# Substitutions in a nanobody against FlgN

The target is the bacterial flagellar protein FlgN: MKKQWDYGRCVSVLGQEIALFKKISAVQDSVRQAVLAREWADFDWKMAEINQLGMEFSSLEQERAGLFACLIGEKAQNQEETAFYALVARLPEDERRELSGLYRTLKMEAIKTRAMNEAFLNYLGEAKTMAAAYLEAVYPARGGKLYTSKGAEASKDLKSMVFNRHI

The starting nanobody, numbered sequentially along its chain: QVQLQESGGGLEQPGGSLRLSCATSGVISNIHLLGWYRQAPGKQRELVATFVLGPTKFYADFVEGRFTISRDNAKNTVYLQMNGLRPEDTAVYYCHALAEGDDDGEDVDYWGQGTQVTVSS

The predicted pose of the binder on its target:
């Protein structure tokens, strides 16, 4: 059980996740512009890019979970945040502050990305009100539906951020 | 503006008991950790016990069930009940909080002044 905790790798994984959220946010803005300009080929291409970035993020999430499990010695509860703070409580003060800061930055980037996605969906809903009002019961397909349910959407927002496709 | 004040330390015999108290004052928002660390002479400060994100308790391995952390939210006080004291428990015990600071994104460690616990042989 030696050489299982890798502080440097944990910092690197959190930093890479932060960078991915920033890139996703930039591509989301480009998707919004493609919809406004009715550039549906560009929209499709950028949606594929977001899906690819989401898969890269999911891979990093699995690596981070493995790193936390090694330090804690067993799986944390069903709450990743509790496991993270239990981890940092055992670290030296300077490592605790660094990881805690990165973790908060990551959460902030995730919140920004989710807010951009919700704003985009709201915009589309307004623009299609006349046509969609007649079909409101099933407007978003099950796989393309995005909303602010706090329980059902958390991991979906982080892993696969899906913009509603109208093509 | 956050202040932590420990009390209850002292001299005990092996096998004895002490109860440490930490009164918290000021506004602490979004507390992630609230508990106790200790520092023995010549050693680095180490975790003893802490609350994690509200009611979840976490203990260092060396506690081995001898210490119990608790709190009274009405009194803004956190306690450490120490039973089965050993000479190696001799240390300065610090009340600690990790919480969001005033700056965006920065967490801050808050420390009390410490209270001496001495377990004679």
């Amino acid at each position: 059980m030696k050489k299982q905790w890798d502080y440097g790798r944990c910092v690197s994984v959190l930093g890479q996740e932060i960078a991915l959220f920033k890139k996703i946010s930039a591509v989301q803005d480009s998707v919004r512009q493609a919809v406004l300009a009715r550039e549906w080929a560009d929209f499709d291409w950028k949606m594929a890019e977001i899906n690819q970035l989401g898969m890269e993020f999911s891979s990093l999430e699995q690596e981070r979970a493995g790193l936390f499990a090694c330090l804690i010695g067993e799986k944390a509860q069903n709450q990743e945040e509790t496991a993270f703070y239990a981890l940092v409580a055992r670290l030296p003060e300077d490592e605790r502050r660094e990881l805690s800061g990165l973790y908060r930055t990551l959460k902030m980037e995730a919140i920004k990305t989710r807010a951009m996605n919700e704003a985009f969906l709201n915009y589309l809903g307004e623009a299609k009100t006349m046509a969609a009002a007649y079909l409101e019961a099933v407007y978003p397909a099950r796989g393309g539906k995005l909303y602010t349910s706090k329980g059902a959407e958390a991991s979906k927002d982080l892993k696969s951020m899906v913009f509603n496709r109208h093509i | 503006q956050v202040q932590l004040q420990e009390s209850g330390g002292g001299l005990e015999q092996p096998g004895g008991s002490l109860r440490l108290s930490c009164a918290t004052s000021g506004v602490i928002s979004n507390i992630h950790l609230l508990g106790w660390y200790r520092q023995a002479p010549g050693k680095q400060r180490e975790l003893v016990a802490t609350f994690v994100l509200g009611p979840t308790k976490f203990y260092a391995d060396f506690v081995e069930g001898r210490f119990t952390i608790s709190r009274d939210n009405a009194k803004n006080t956190v306690y450490l009940q120490m039973n089965g004291l050993r000479p190696e428990d001799t240390a300065v015990y610090y009340c600690h909080a990790l919480a969001e600071g005033d700056d965006d994104g920065e967490d801050v460690d808050y420390w009390g002044q410490g209270t001496q616990v001495t377990v004679s042989s």

All structures and binding outcomes here are computed rather than measured.

## Leu33Phe

Leu33Phe: keep or toss, binding-wise? Toss; predicted binding worsens sharply. In the binder's CDR1, Leu33 rests against target Tyr85 and Ala89. With phenylalanine, no reliable complex emerges, perhaps because the ring is too bulky.

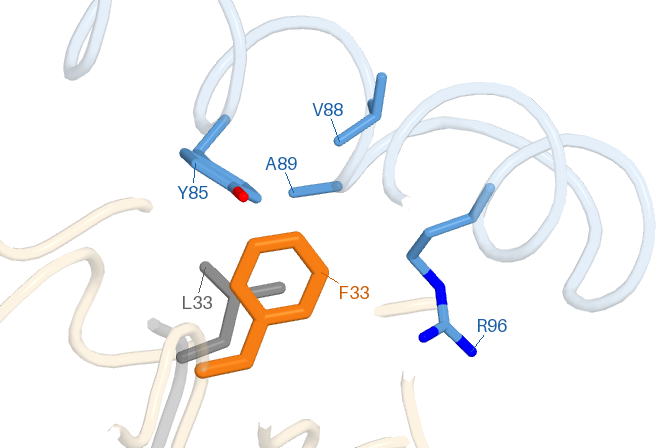
Leu33Phe, with the old side chain gray, the new one orange, and target Tyr85, Val88, Ala89 and Arg96 blue. Here and below, any dashes link polar atoms that lie close in one sampled model; the text goes by what most predictions agree on, which may be fewer bonds.

## Val52Asp

Does Val52Asp leave binding unchanged? No, predicted binding goes far down. Val52 in CDR2 nestles against target Thr82, Tyr85 and Ala86. The variant cannot be placed confidently, plausibly because burying a charge on this uncharged patch is costly.

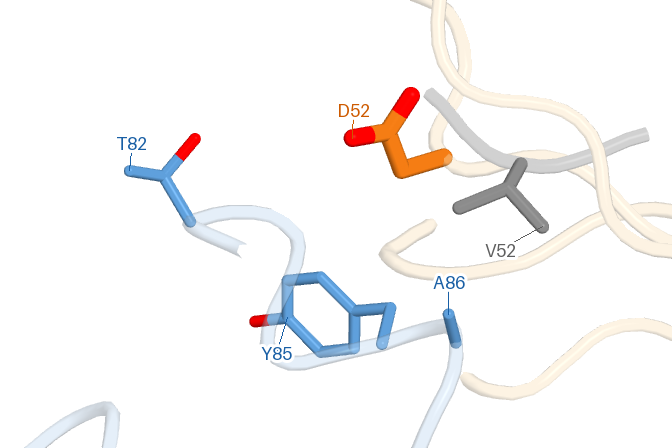
Val52Asp beside target Thr82, Tyr85 and Ala86.

## Lys57Ile

I'm deciding whether to order the Lys57Ile variant. Does it bind better or worse than the best design so far? Neither; the prediction is about the same. Neither side chain at this CDR2 position steadily touches FlgN, and a new backbone hydrogen bond from binder Glu106 to target Arg104 brings no evident benefit.

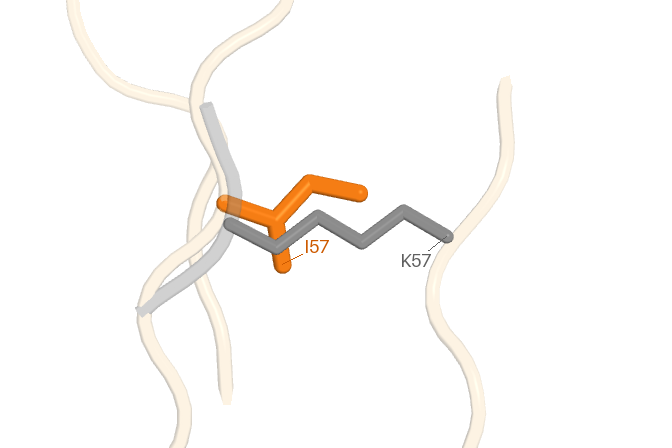
Lys57Ile, with no target residue close enough to draw.

## Leu33Gln

Should I expect Leu33Gln to boost binding? No, expect a decline. Glutamine still touches target Ala89 but trades packing against Tyr85 for a hydrogen bond to its backbone. The lost nonpolar contact seems to outweigh both that bond and a new salt bridge between binder Asp61 and target Arg90.

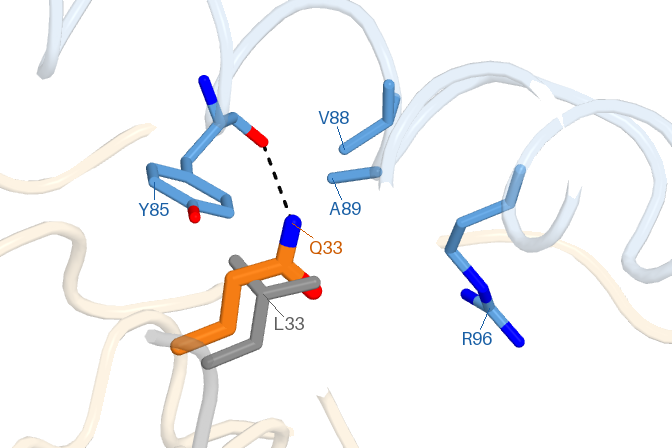
Leu33Gln beside target Tyr85, Val88, Ala89 and Arg96.

## Val52Tyr

Does Val52Tyr leave affinity intact? No, predicted affinity drops steeply. Valine's fit against target Thr82, Tyr85 and Ala86 gives way to an uncertain binding mode. Together with the aspartate result, this suggests that the site needs something both small and nonpolar.

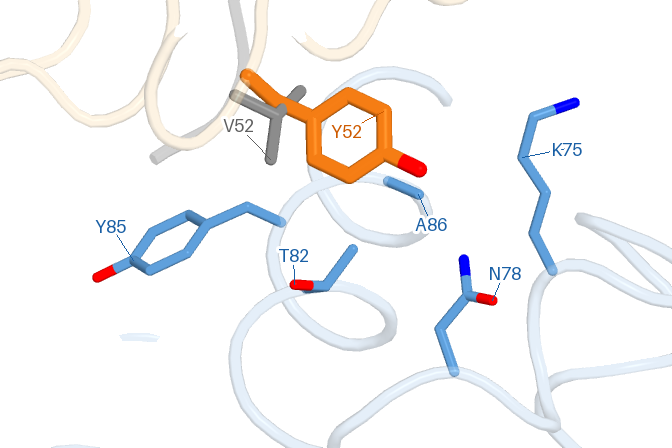
Val52Tyr beside target Lys75, Asn78, Thr82, Tyr85 and Ala86.

## Glu100Lys

Glu100Lys: keep or toss? Keep; predicted binding improves, making this the best design so far. Glu100 in CDR3 forms a salt bridge with target Arg104, whereas lysine has no steady partner. Elsewhere, binder Phe58 gains contact with target Lys75, binder Asp107 hydrogen-bonds to target Tyr85, and binder Val52 loses target Ala86. These contacts do not clearly explain the gain, though lysine may ease repulsion within the very acidic loop.

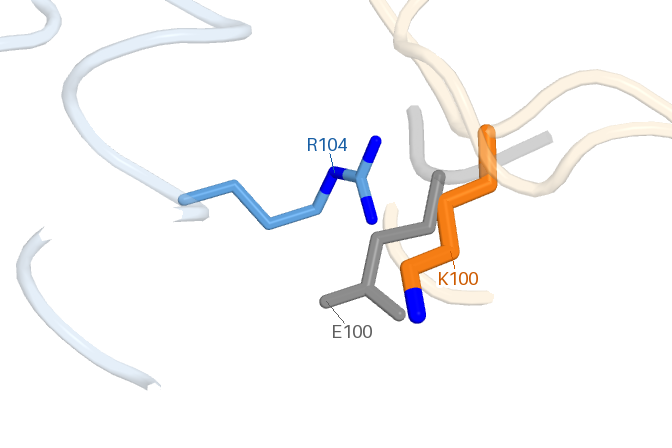
Glu100Lys beside target Arg104.

## Phe58Asp

Does Phe58Asp leave binding unchanged? No, computed binding goes up, and the substitution is carried forward. Phe58 in CDR2 lies against target Lys75 and Ala86. Aspartate stays against Lys75 and forms salt bridges with it and target Arg90. Matching these positive charges probably outweighs the loss of binder Tyr37's hydrogen bond to target Arg96.

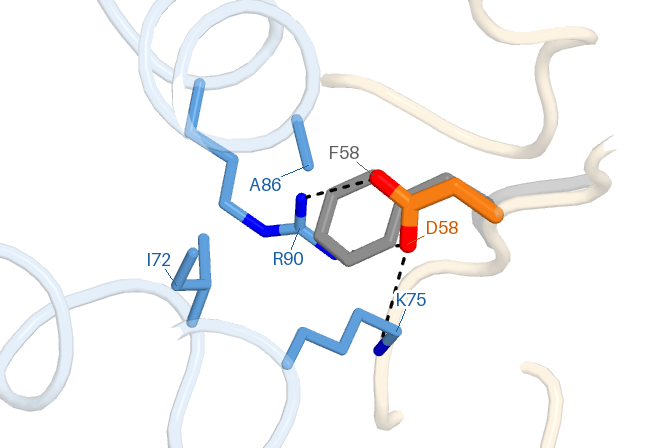
Phe58Asp beside target Ile72, Lys75, Ala86 and Arg90.

## Asp107Pro

If I order the Asp107Pro variant, should it bind better or worse than the best design so far? Neither; it is predicted to be about the same, so aspartate stays. Proline removes this CDR3 residue's hydrogen bonds to target Tyr85 and Ser100 and makes no lasting contact, suggesting that those bonds add little here.

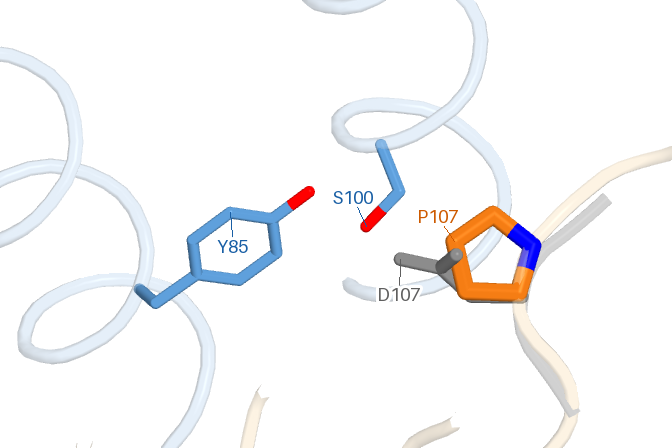
Asp107Pro beside target Tyr85 and Ser100.

## Thr50Asp

Should I expect Thr50Asp to boost binding? No, expect a large decline. Thr50 in CDR2 only grazes target Ala89, yet the variant finds no convincing placement. One possible reason is that aspartate loses contact with water at the interface without gaining a positive partner.

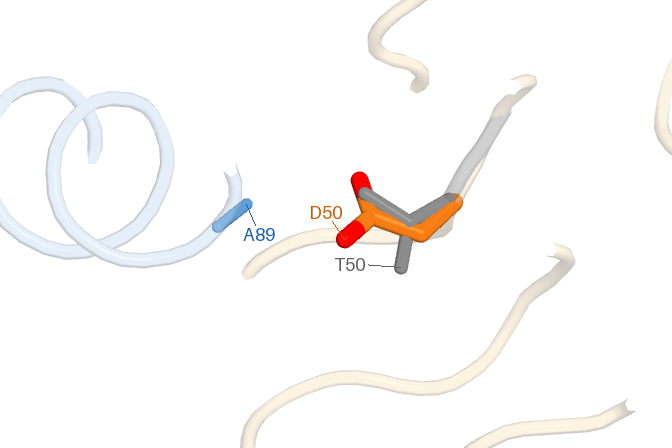
Thr50Asp, laid onto the earlier design's pose, beside target Ala89.

## Leu98Phe

Does Leu98Phe leave affinity as it is? No, predicted affinity actually increases, and this becomes the best design so far. Leu98 in CDR3 touches target Tyr85 and Arg96. The broader ring also reaches Arg97 and Ser100, probably filling the space better. Binder Tyr37 regains its hydrogen bond to target Arg96, while binder Asp107 swaps its bond to target Tyr85 for a salt bridge with Arg104.

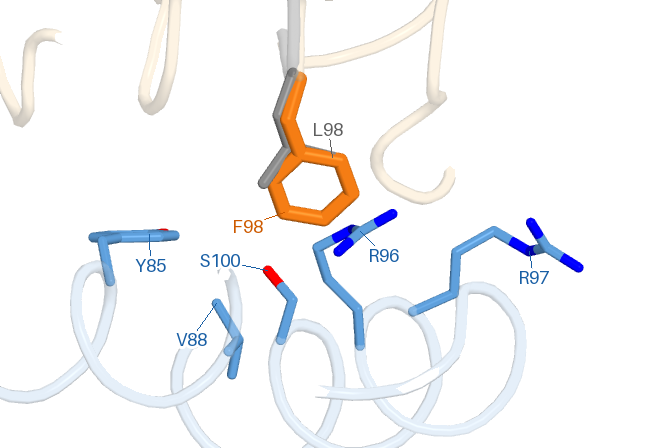
Leu98Phe beside target Tyr85, Val88, Arg96, Arg97 and Ser100.

## Thr56Met

Thr56Met: keep or toss, binding-wise? Either; predicted binding is essentially unaffected, and threonine stays. Both side chains at this CDR2 position lean on target Thr82, and methionine's extra length finds no new partner.

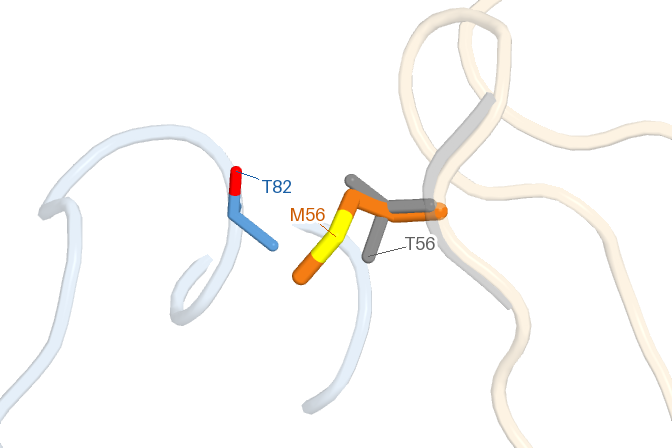
Thr56Met beside target Thr82.

## Gly101Glu

Does Gly101Glu leave binding unchanged? Yes, modelled binding is about the same, so glycine remains. Neither residue at this CDR3 position steadily contacts FlgN, and an added negative charge without a partner appears to offer nothing.

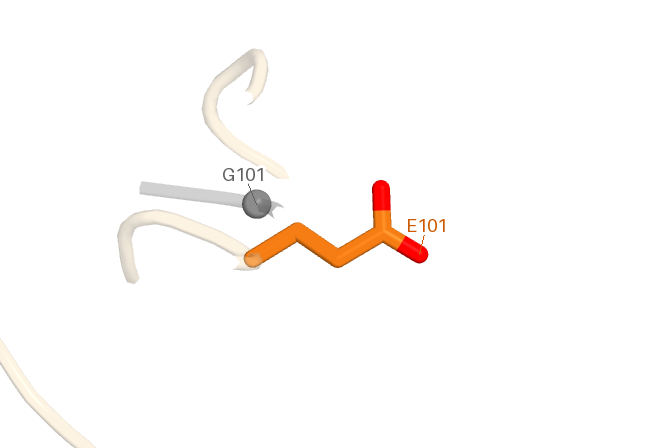
Gly101Glu, with no target residue near enough to show.

## Phe98Asp

I'm considering ordering the Phe98Asp variant. Does it bind better or worse than the best design so far? Much worse, by prediction. Aspartate forms a salt bridge with target Arg96 but gives up the ring's packing against Tyr85, Arg96, Arg97 and Ser100. Binder Tyr37 also loses its hydrogen bond to target Arg96, and binder Leu47 and Asp58 stop packing against target Arg90 and Lys75, respectively. Charge pairing apparently cannot replace nonpolar bulk here.

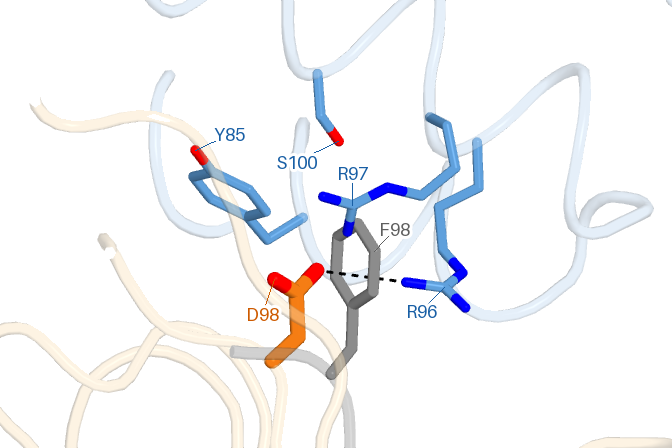
Phe98Asp beside target Tyr85, Arg96, Arg97 and Ser100.

## Glu106Asp

Should I expect Glu106Asp to boost binding? No, expect no real change; glutamate stays. Either acid at this CDR3 position merely brushes target Arg104, so side-chain length seems unimportant.

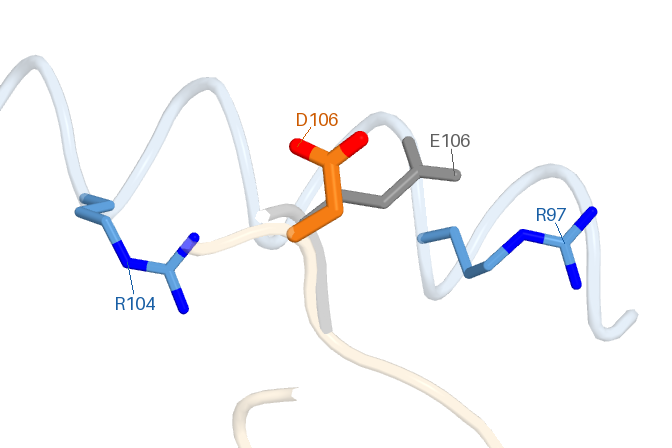
Glu106Asp beside target Arg97 and Arg104.

## Tyr59Val

Does Tyr59Val leave affinity intact? Yes, predicted affinity is about the same, and tyrosine is retained. The backbone of Tyr59 in CDR2 hydrogen-bonds to target Lys75 and Arg90, which valine only skims. Those bonds may be dispensable because binder Asp58 engages the same residues.

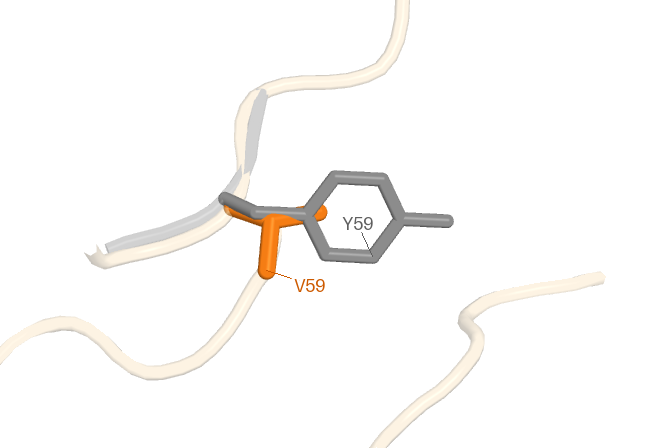
Tyr59Val, with no target residue close enough to draw.

## The final design

The best design overall carries Phe58Asp, Leu98Phe and Glu100Lys. It has a confidently modelled interface and is predicted to bind far better than the starting nanobody.

Its sequence: QVQLQESGGGLEQPGGSLRLSCATSGVISNIHLLGWYRQAPGKQRELVATFVLGPTKDYADFVEGRFTISRDNAKNTVYLQMNGLRPEDTAVYYCHAFAKGDDDGEDVDYWGQGTQVTVSS

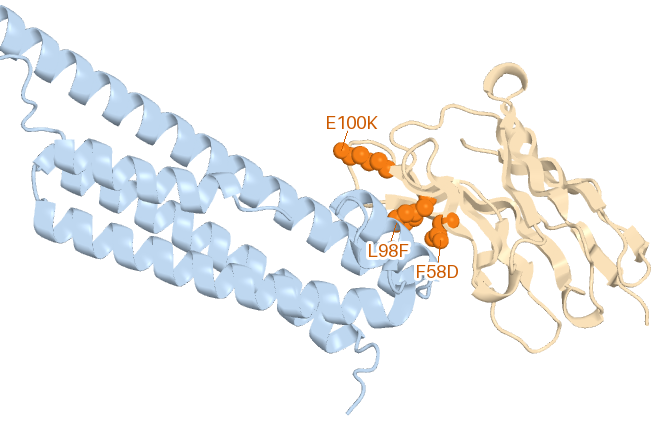
The final complex, with FlgN pale blue, the binder pale orange, and side chains that differ from the start as orange spheres.

## What FlgN wants from a binder

The predictions favor a closely fitted nonpolar core against the helical surface around target Tyr85 and Ala89. On the binder, that means leucine at 33, compact valine at 52, and phenylalanine at 98, reaching toward target Arg97 and Ser100. Binder His32, Tyr37, Leu47, Leu53, Asp109 and Trp111 also make contact, but their preferences are untested.

Beside this core, the predictions favor aspartate at binder position 58, facing target Lys75 and Arg90. A salt bridge alone is no guarantee, however: at binder position 100, an unpaired lysine fares better than a paired glutamate. The substitutions tried at 56, 57, 59, 101, 106 and 107 make little difference.

The predictions argue against aromatic rings at binder positions 33 and 52, polar glutamine at 33, and aspartate at 50, 52 or 98.